Fitting a nanobody to a helical surface of RidA

A binder for this site on the enamine deaminase RidA from Halobacteria faces a mixed chemical problem. Aromatic and methionine side chains, which favor burial, lie among carboxylates, which are costly to take out of water without a polar partner.

The target sequence is: MEQERVNPWEWQSEMGYSQAIEVRQSDRVLYCAGQTSMDSEGNPVYPGDIRAQINKYFDNINQVLTNADFKLADVVQIDCYTTDVNGLFEHWDLITDRLEQPTCTLLGVERLAFPELLVEIKPTAMR

The starting nanobody is: EVQLVESGGGVVQPGGSLRLSCVASRITYRLALMAWYRQTPGNQRDWLATIIVGDTTLYADSVKGRFTVSRDNAKNTVYLQMNSLRPEDTALYYCRDNVRNYWGQGTLVTVSS

This is the structural model for those sequences.
Amino acid sequence: MEQERVNPWEWQSEMGYSQAIEVRQSDRVLYCAGQTSMDSEGNPVYPGDIRAQINKYFDNINQVLTNADFKLADVVQIDCYTTDVNGLFEHWDLITDRLEQPTCTLLGVERLAFPELLVEIKPTAMR
Amino acid sequence: EVQLVESGGGVVQPGGSLRLSCVASRITYRLALMAWYRQTPGNQRDWLATIIVGDTTLYADSVKGRFTVSRDNAKNTVYLQMNSLRPEDTALYYCRDNVRNYWGQGTLVTVSS
Repeated sequence: MEQERVNPWEWQSEMGYSQAIEVRQSDRVLYCAGQTSMDSEGNPVYPGDIRAQINKYFDNINQVLTNADFKLADVVQIDCYTTDVNGLFEHWDLITDRLEQPTCTLLGVERLAFPELLVEIKPTAMR
Repeated sequence: EVQLVESGGGVVQPGGSLRLSCVASRITYRLALMAWYRQTPGNQRDWLATIIVGDTTLYADSVKGRFTVSRDNAKNTVYLQMNSLRPEDTALYYCRDNVRNYWGQGTLVTVSS
């Protein structure tokens, strides 16, 4: 598989994401559901703590990826939804530390499906 | 590796103003997502303001209308203009690169009568 980042402008990469990623010769694509700060029994955890919720998101998506024989490095796209855009920007380092400049959409929303949840991120992986 | 150095702190009377500076060195890129925080003794650091690419700014309710964040990309510098200072604003003030999780050393602001 070959990936090529397409950034007509530099400000996207300076923010830690890519404007587009062209993928060639991919054998597998994994379409993931949005992940949140839910435990294995479907209970929201870390209410009111967006940093802990982002870390829990990564714990959860790591399990999904591993079960499918994928890695975080295979994530090419994320869609981010949050009730707290300022808080997500405050903890943006957690995303840039774990992902390799994926494409990104970030939207503020009125609420997520569960009122305790502050952030939901849907990744797409390719290898 | 980025080094962030804050300056401009000092002692000021209530109602006064200060401008803090955060200079970034050893960078090969623009400072796209920068923020200011403050910390009082015994407490966690509190977010105050963020400036993102295109000079969009975001503020905590506690400082909105009194504090203004700005950026000079030619100097790799982010500023925090603090007006109408109150004794409750006394704290150690930090700048941070939120993309890379780099913190400055902090600059002390003391507001006292």

Numbering is sequential along each chain, without an antibody scheme. Every structure and binding effect here comes from a model's prediction and assessment of the interface, not from measurement. Each round makes substitutions in the nanobody and compares the result with the reference, the best design so far.

The first round, p.Asn101Arg in CDR3, is computed to be strongly unfavorable. The asparagine rests against target Asp93, and with arginine the model cannot place the nanobody reliably. A positive charge looks apt beside aspartate, but the long side chain may not fit.

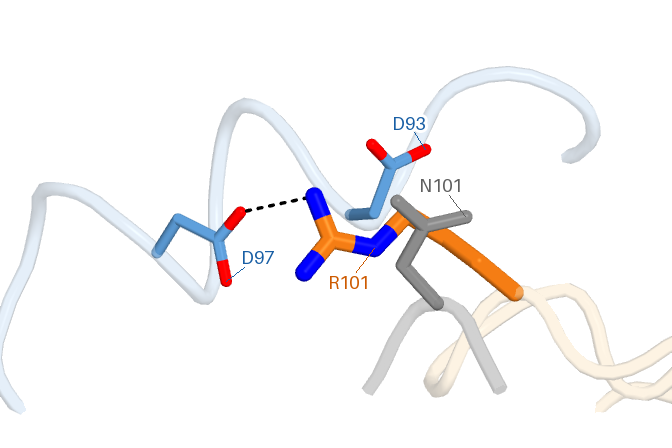
The p.Asn101Arg substitution near target Asp93 and Asp97, with the old side chain gray, the new one orange and target residues blue. In every panel, a dashed line is a polar contact in that particular model; a bond that most other predictions lack is treated as absent in the text.

Pairing p.Leu58Val with p.Asn101Leu is also computed to be very unfavorable. Binder Leu58, in CDR2, lies against target Asn86 and Phe89. Valine shortens that reach while leucine puts a nonpolar group by Asp93, and either could explain the uncertain pose.

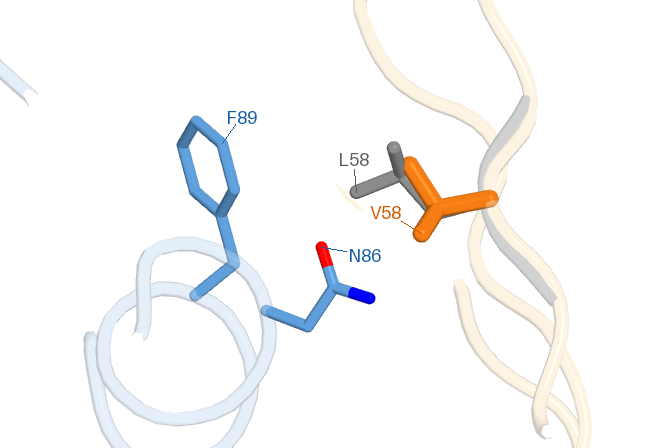
The p.Leu58Val substitution, overlaid on the earlier pose, with target Asn86 and Phe89.

For p.Asn98Arg, the computed effect is strongly unfavorable. This CDR3 asparagine hydrogen bonds to the backbone of target Phe89, and its own backbone bonds to that of Asp93. No dependable pose remains, perhaps because arginine is too long for such a close approach.

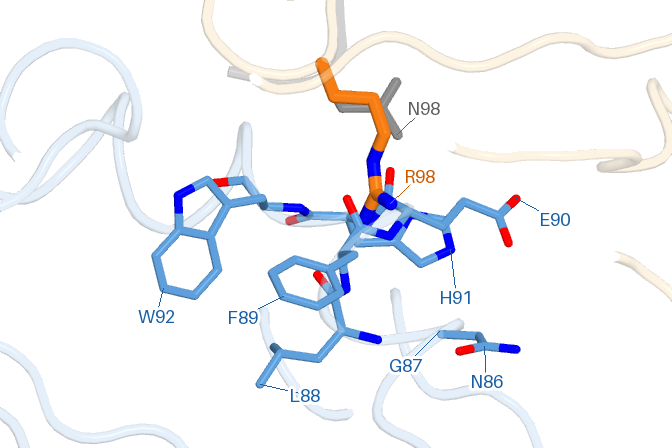
The p.Asn98Arg substitution, overlaid on the earlier pose, with target residues Asn86 through Trp92.

The charge reversal p.Arg30Glu in CDR1 is computed to be about neutral. Arginine lies against target Glu14 and forms a salt bridge with it. Glutamate brings like charges together but makes a backbone hydrogen bond to Glu14, suggesting that the salt bridge is dispensable. The reference stays unchanged.

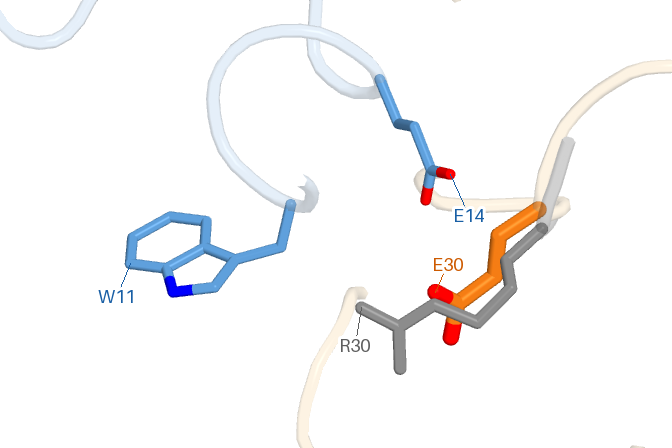
The p.Arg30Glu substitution with target Trp11 and Glu14.

Together, p.Leu33Phe and p.Leu58Ser are computed to be highly unfavorable. Binder Leu33, in CDR1, nestles against target Met15, Phe89 and Trp92. Phenylalanine may crowd this hydrophobic cluster, and serine offers Phe89 little surface, but the loss of a clear pose cannot be assigned to either.

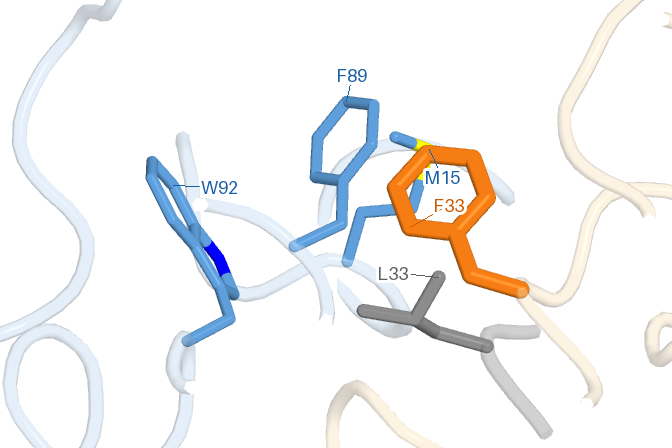
The p.Leu33Phe substitution with target Met15, Phe89 and Trp92.

The next round combines p.Val99Pro with p.Asn101Glu and is computed to be strongly unfavorable. Binder Val99 contacts target Met15 and Thr96, with a backbone hydrogen bond to the latter. Proline has no amide hydrogen, and glutamate could repel Asp93, so both are suspects for the unresolved placement.

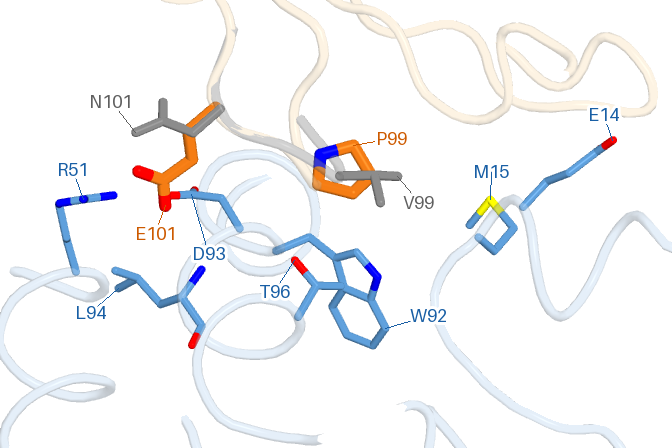
The p.Val99Pro and p.Asn101Glu substitutions, overlaid on the earlier pose, with target residues including Met15, Asp93 and Thr96.

A large unfavorable effect is computed for p.Arg96Tyr. Although close to the like charge of target Arg51, this CDR3 arginine forms a salt bridge with Asp93 and a hydrogen bond to the Glu90 backbone. Tyrosine cannot supply the charge, which may be why the model finds no convincing pose.

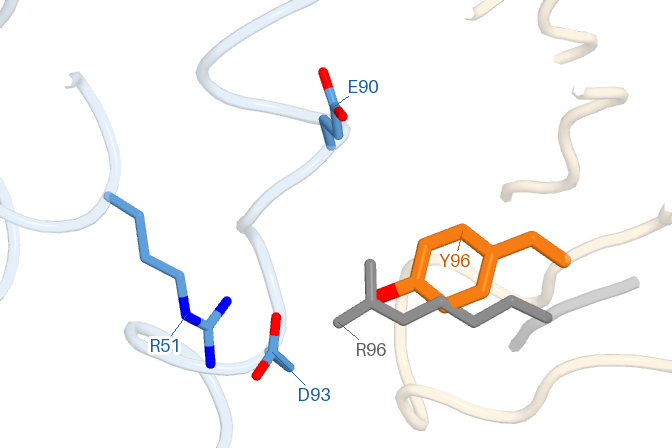
The p.Arg96Tyr substitution with target Arg51, Glu90 and Asp93.

The combination of p.Tyr29Arg and p.Leu58Trp is computed to be favorable and becomes the reference. Binder residue 29 only grazes target Glu14, before and after. Trp58 keeps the packing against Asn86 and Phe89 and adds a hydrogen bond to Asn86, while framework Trp47 loses its Asn86 contact. An indole, broad yet able to donate a hydrogen bond, suits this mixed patch, although neither substitution is tested alone.

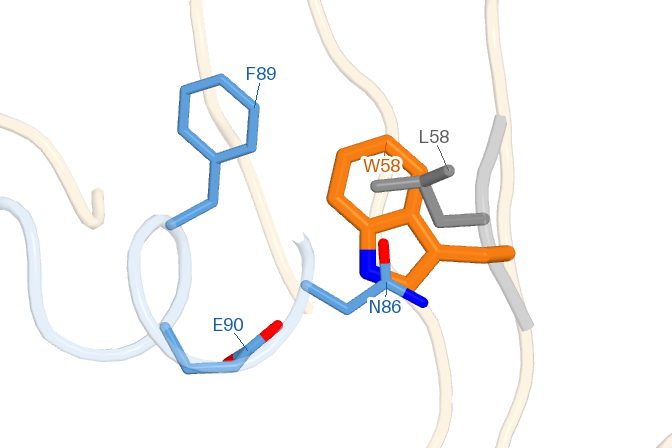
The p.Leu58Trp substitution with target Asn86, Phe89 and Glu90.

On this background, p.Val53Ile in CDR2 is computed to be essentially neutral and is not kept. Valine touches target Trp11 and Met15, whereas isoleucine touches only Trp11. Either branched side chain seems adequate here.

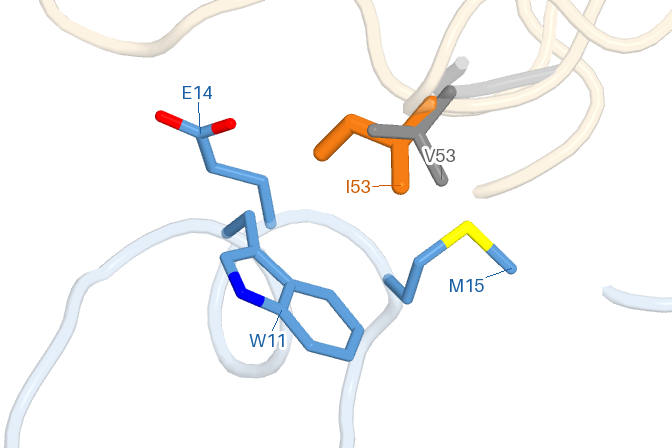
The p.Val53Ile substitution with target Trp11, Glu14 and Met15.

By itself, p.Leu33Tyr is computed to be strongly unfavorable. Leucine's fit against target Met15, Phe89 and Trp92 gives way to an uncertain pose. The cluster probably cannot accommodate a larger ring bearing a hydroxyl.

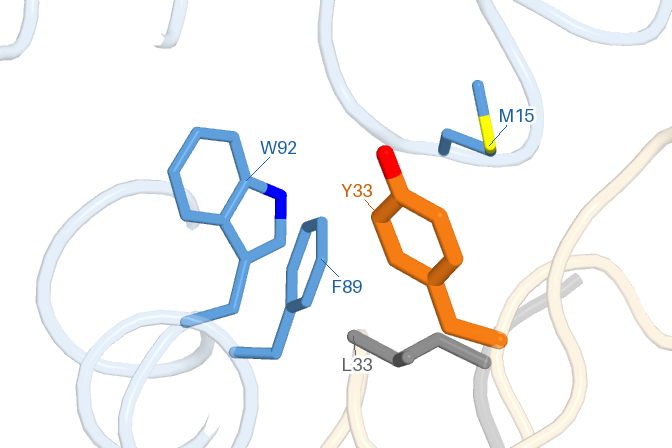
The p.Leu33Tyr substitution with target Met15, Phe89 and Trp92.

With p.Leu33Asp and p.Thr50Glu, the computed result is very unfavorable. Binder Thr50 has no lasting target contact, while aspartate replaces leucine's hydrophobic contacts with a charge. Both add negative charge opposite an acidic surface, and either may contribute to the unreliable placement.

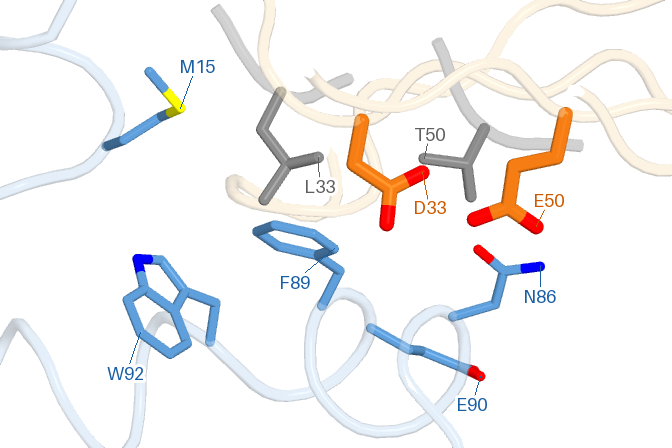
The p.Leu33Asp and p.Thr50Glu substitutions with target residues including Met15, Phe89, Glu90 and Trp92.

The substitution p.Arg96Phe is computed to be highly unfavorable. The salt bridge to target Asp93 and the hydrogen bond to Glu90 disappear, and the ring merely brushes Glu90. Taken with tyrosine, this suggests that aromatic bulk cannot replace arginine's polar interactions.

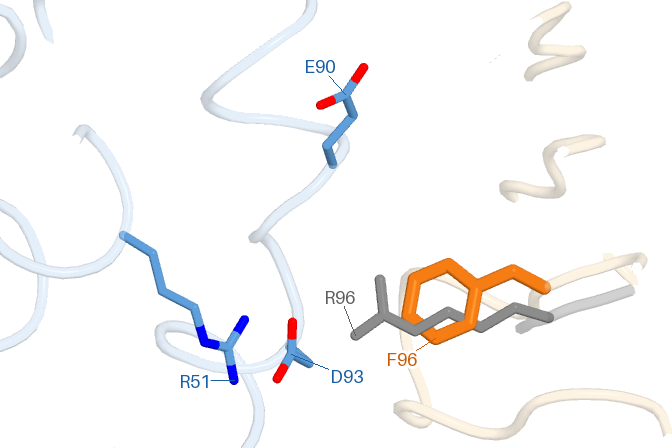
The p.Arg96Phe substitution with target Arg51, Glu90 and Asp93.

In CDR1, p.Ala32Val is computed to be favorable, and it joins Arg29 and Trp58 in the reference. Both alanine and valine lie against target Glu14 and Met15, and binder Val53 now loses its Met15 contact. With no new partner to explain the gain, snugger filling by two extra carbons is only an inference.

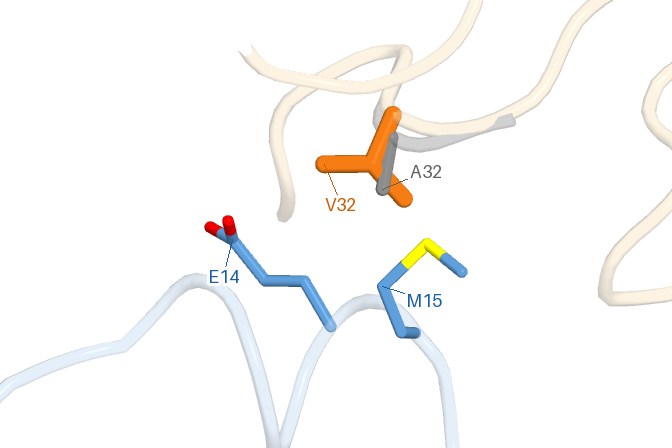
The p.Ala32Val substitution with target Glu14 and Met15.

Removing a side chain with p.Arg30Gly is computed to be unfavorable. Arginine's packing, salt bridge and backbone hydrogen bond with target Glu14 all vanish, despite contacts gained by binder Asn98 with Glu90 and Val99 with Thr96. Since glutamate is tolerated in the starting design, flexible glycine may cost more through loop shape than through lost charge.

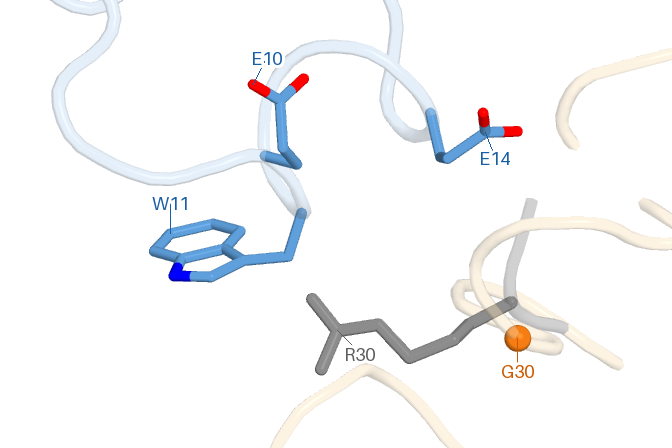
The p.Arg30Gly substitution with target Glu10, Trp11 and Glu14.

For p.Ile52Trp in CDR2, the computed outcome is strongly unfavorable. Isoleucine contacts target Met15 and Phe89, whereas tryptophan contacts Trp11 and Met15. Binder Trp47 regains Asn86, but Leu33 loses Trp92, Val53 loses Trp11, and framework Tyr37 loses its hydrogen bond to Glu90. The large ring appears to push the interface out of register.

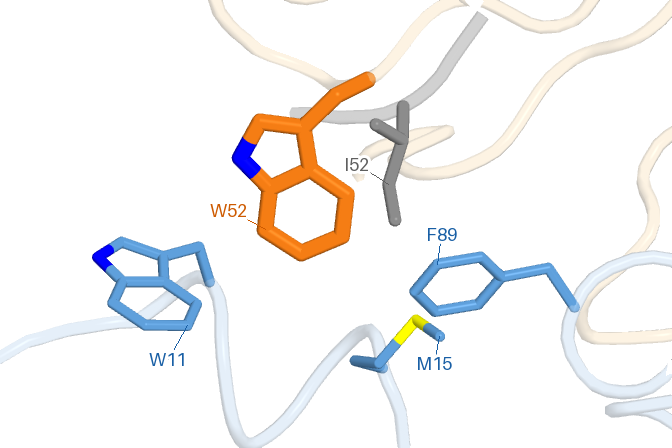
The p.Ile52Trp substitution with target Trp11, Met15 and Phe89.

Combining p.Arg30Glu with p.Leu33Pro is computed to be very unfavorable. No trustworthy pose preserves the contacts with target Glu14 or the hydrophobic cluster. Because p.Arg30Glu alone is neutral on the earlier background, proline is the likelier cause, perhaps by distorting CDR1.

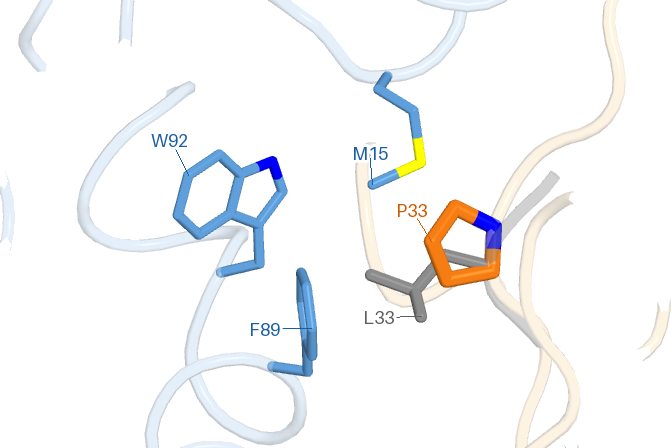
The p.Leu33Pro substitution, overlaid on the earlier pose, with target Met15, Phe89 and Trp92.

The pair p.Val32Ile and p.Leu33Ser is computed to be strongly unfavorable. Isoleucine adds bulk by target Glu14 and Met15, while serine withdraws nonpolar surface from Met15, Phe89 and Trp92. The pose is again uncertain, and the two effects cannot be separated.

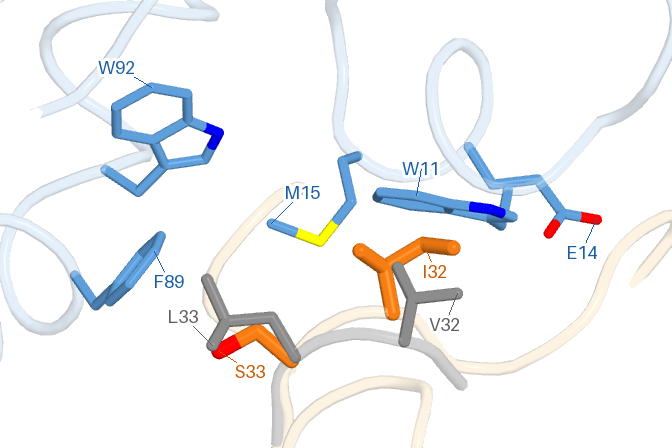
The p.Val32Ile and p.Leu33Ser substitutions, overlaid on the earlier pose, with target Trp11, Glu14, Met15, Phe89 and Trp92.

The best design overall carries p.Tyr29Arg, p.Ala32Val and p.Leu58Trp. It is computed to be far more favorable than the start, with a confidently predicted interface in which Arg29 now rests against target Glu14.

Its sequence is: EVQLVESGGGVVQPGGSLRLSCVASRITRRLVLMAWYRQTPGNQRDWLATIIVGDTTWYADSVKGRFTVSRDNAKNTVYLQMNSLRPEDTALYYCRDNVRNYWGQGTLVTVSS

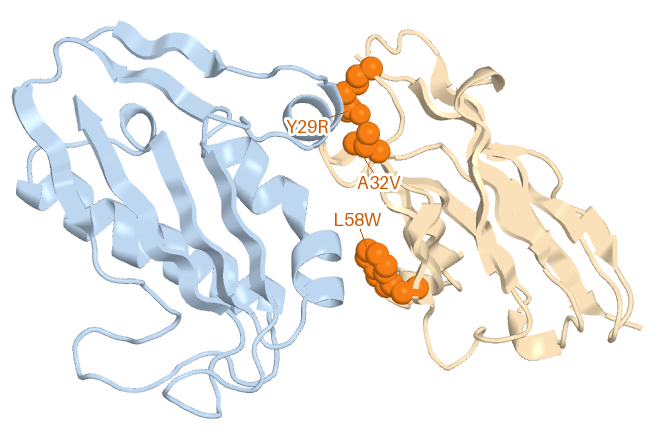
The final complex, with the target pale blue, the nanobody pale orange and side chains that differ from the start as orange spheres.

The predictions favor medium-sized aliphatic side chains around target Met15, Phe89 and Trp92: binder Leu33 at the center, flanked by Val32 and Ile52, with valine or isoleucine at 53 against Trp11. Tryptophan at 58, introduced alongside Arg29, suits target Asn86 and Phe89. On the polar side, they favor keeping binder Arg96 and Asn101 at Asp93, Tyr37 at Glu90, and the backbone-mediated hydrogen bonds of Asn98 and Val99. Charge at binder position 30 seems negotiable, but glycine is disfavored. The changes to avoid are large rings at 52 or 96, arginine at 98 or 101, and probably any replacement of Leu33, although only tyrosine is tested there alone.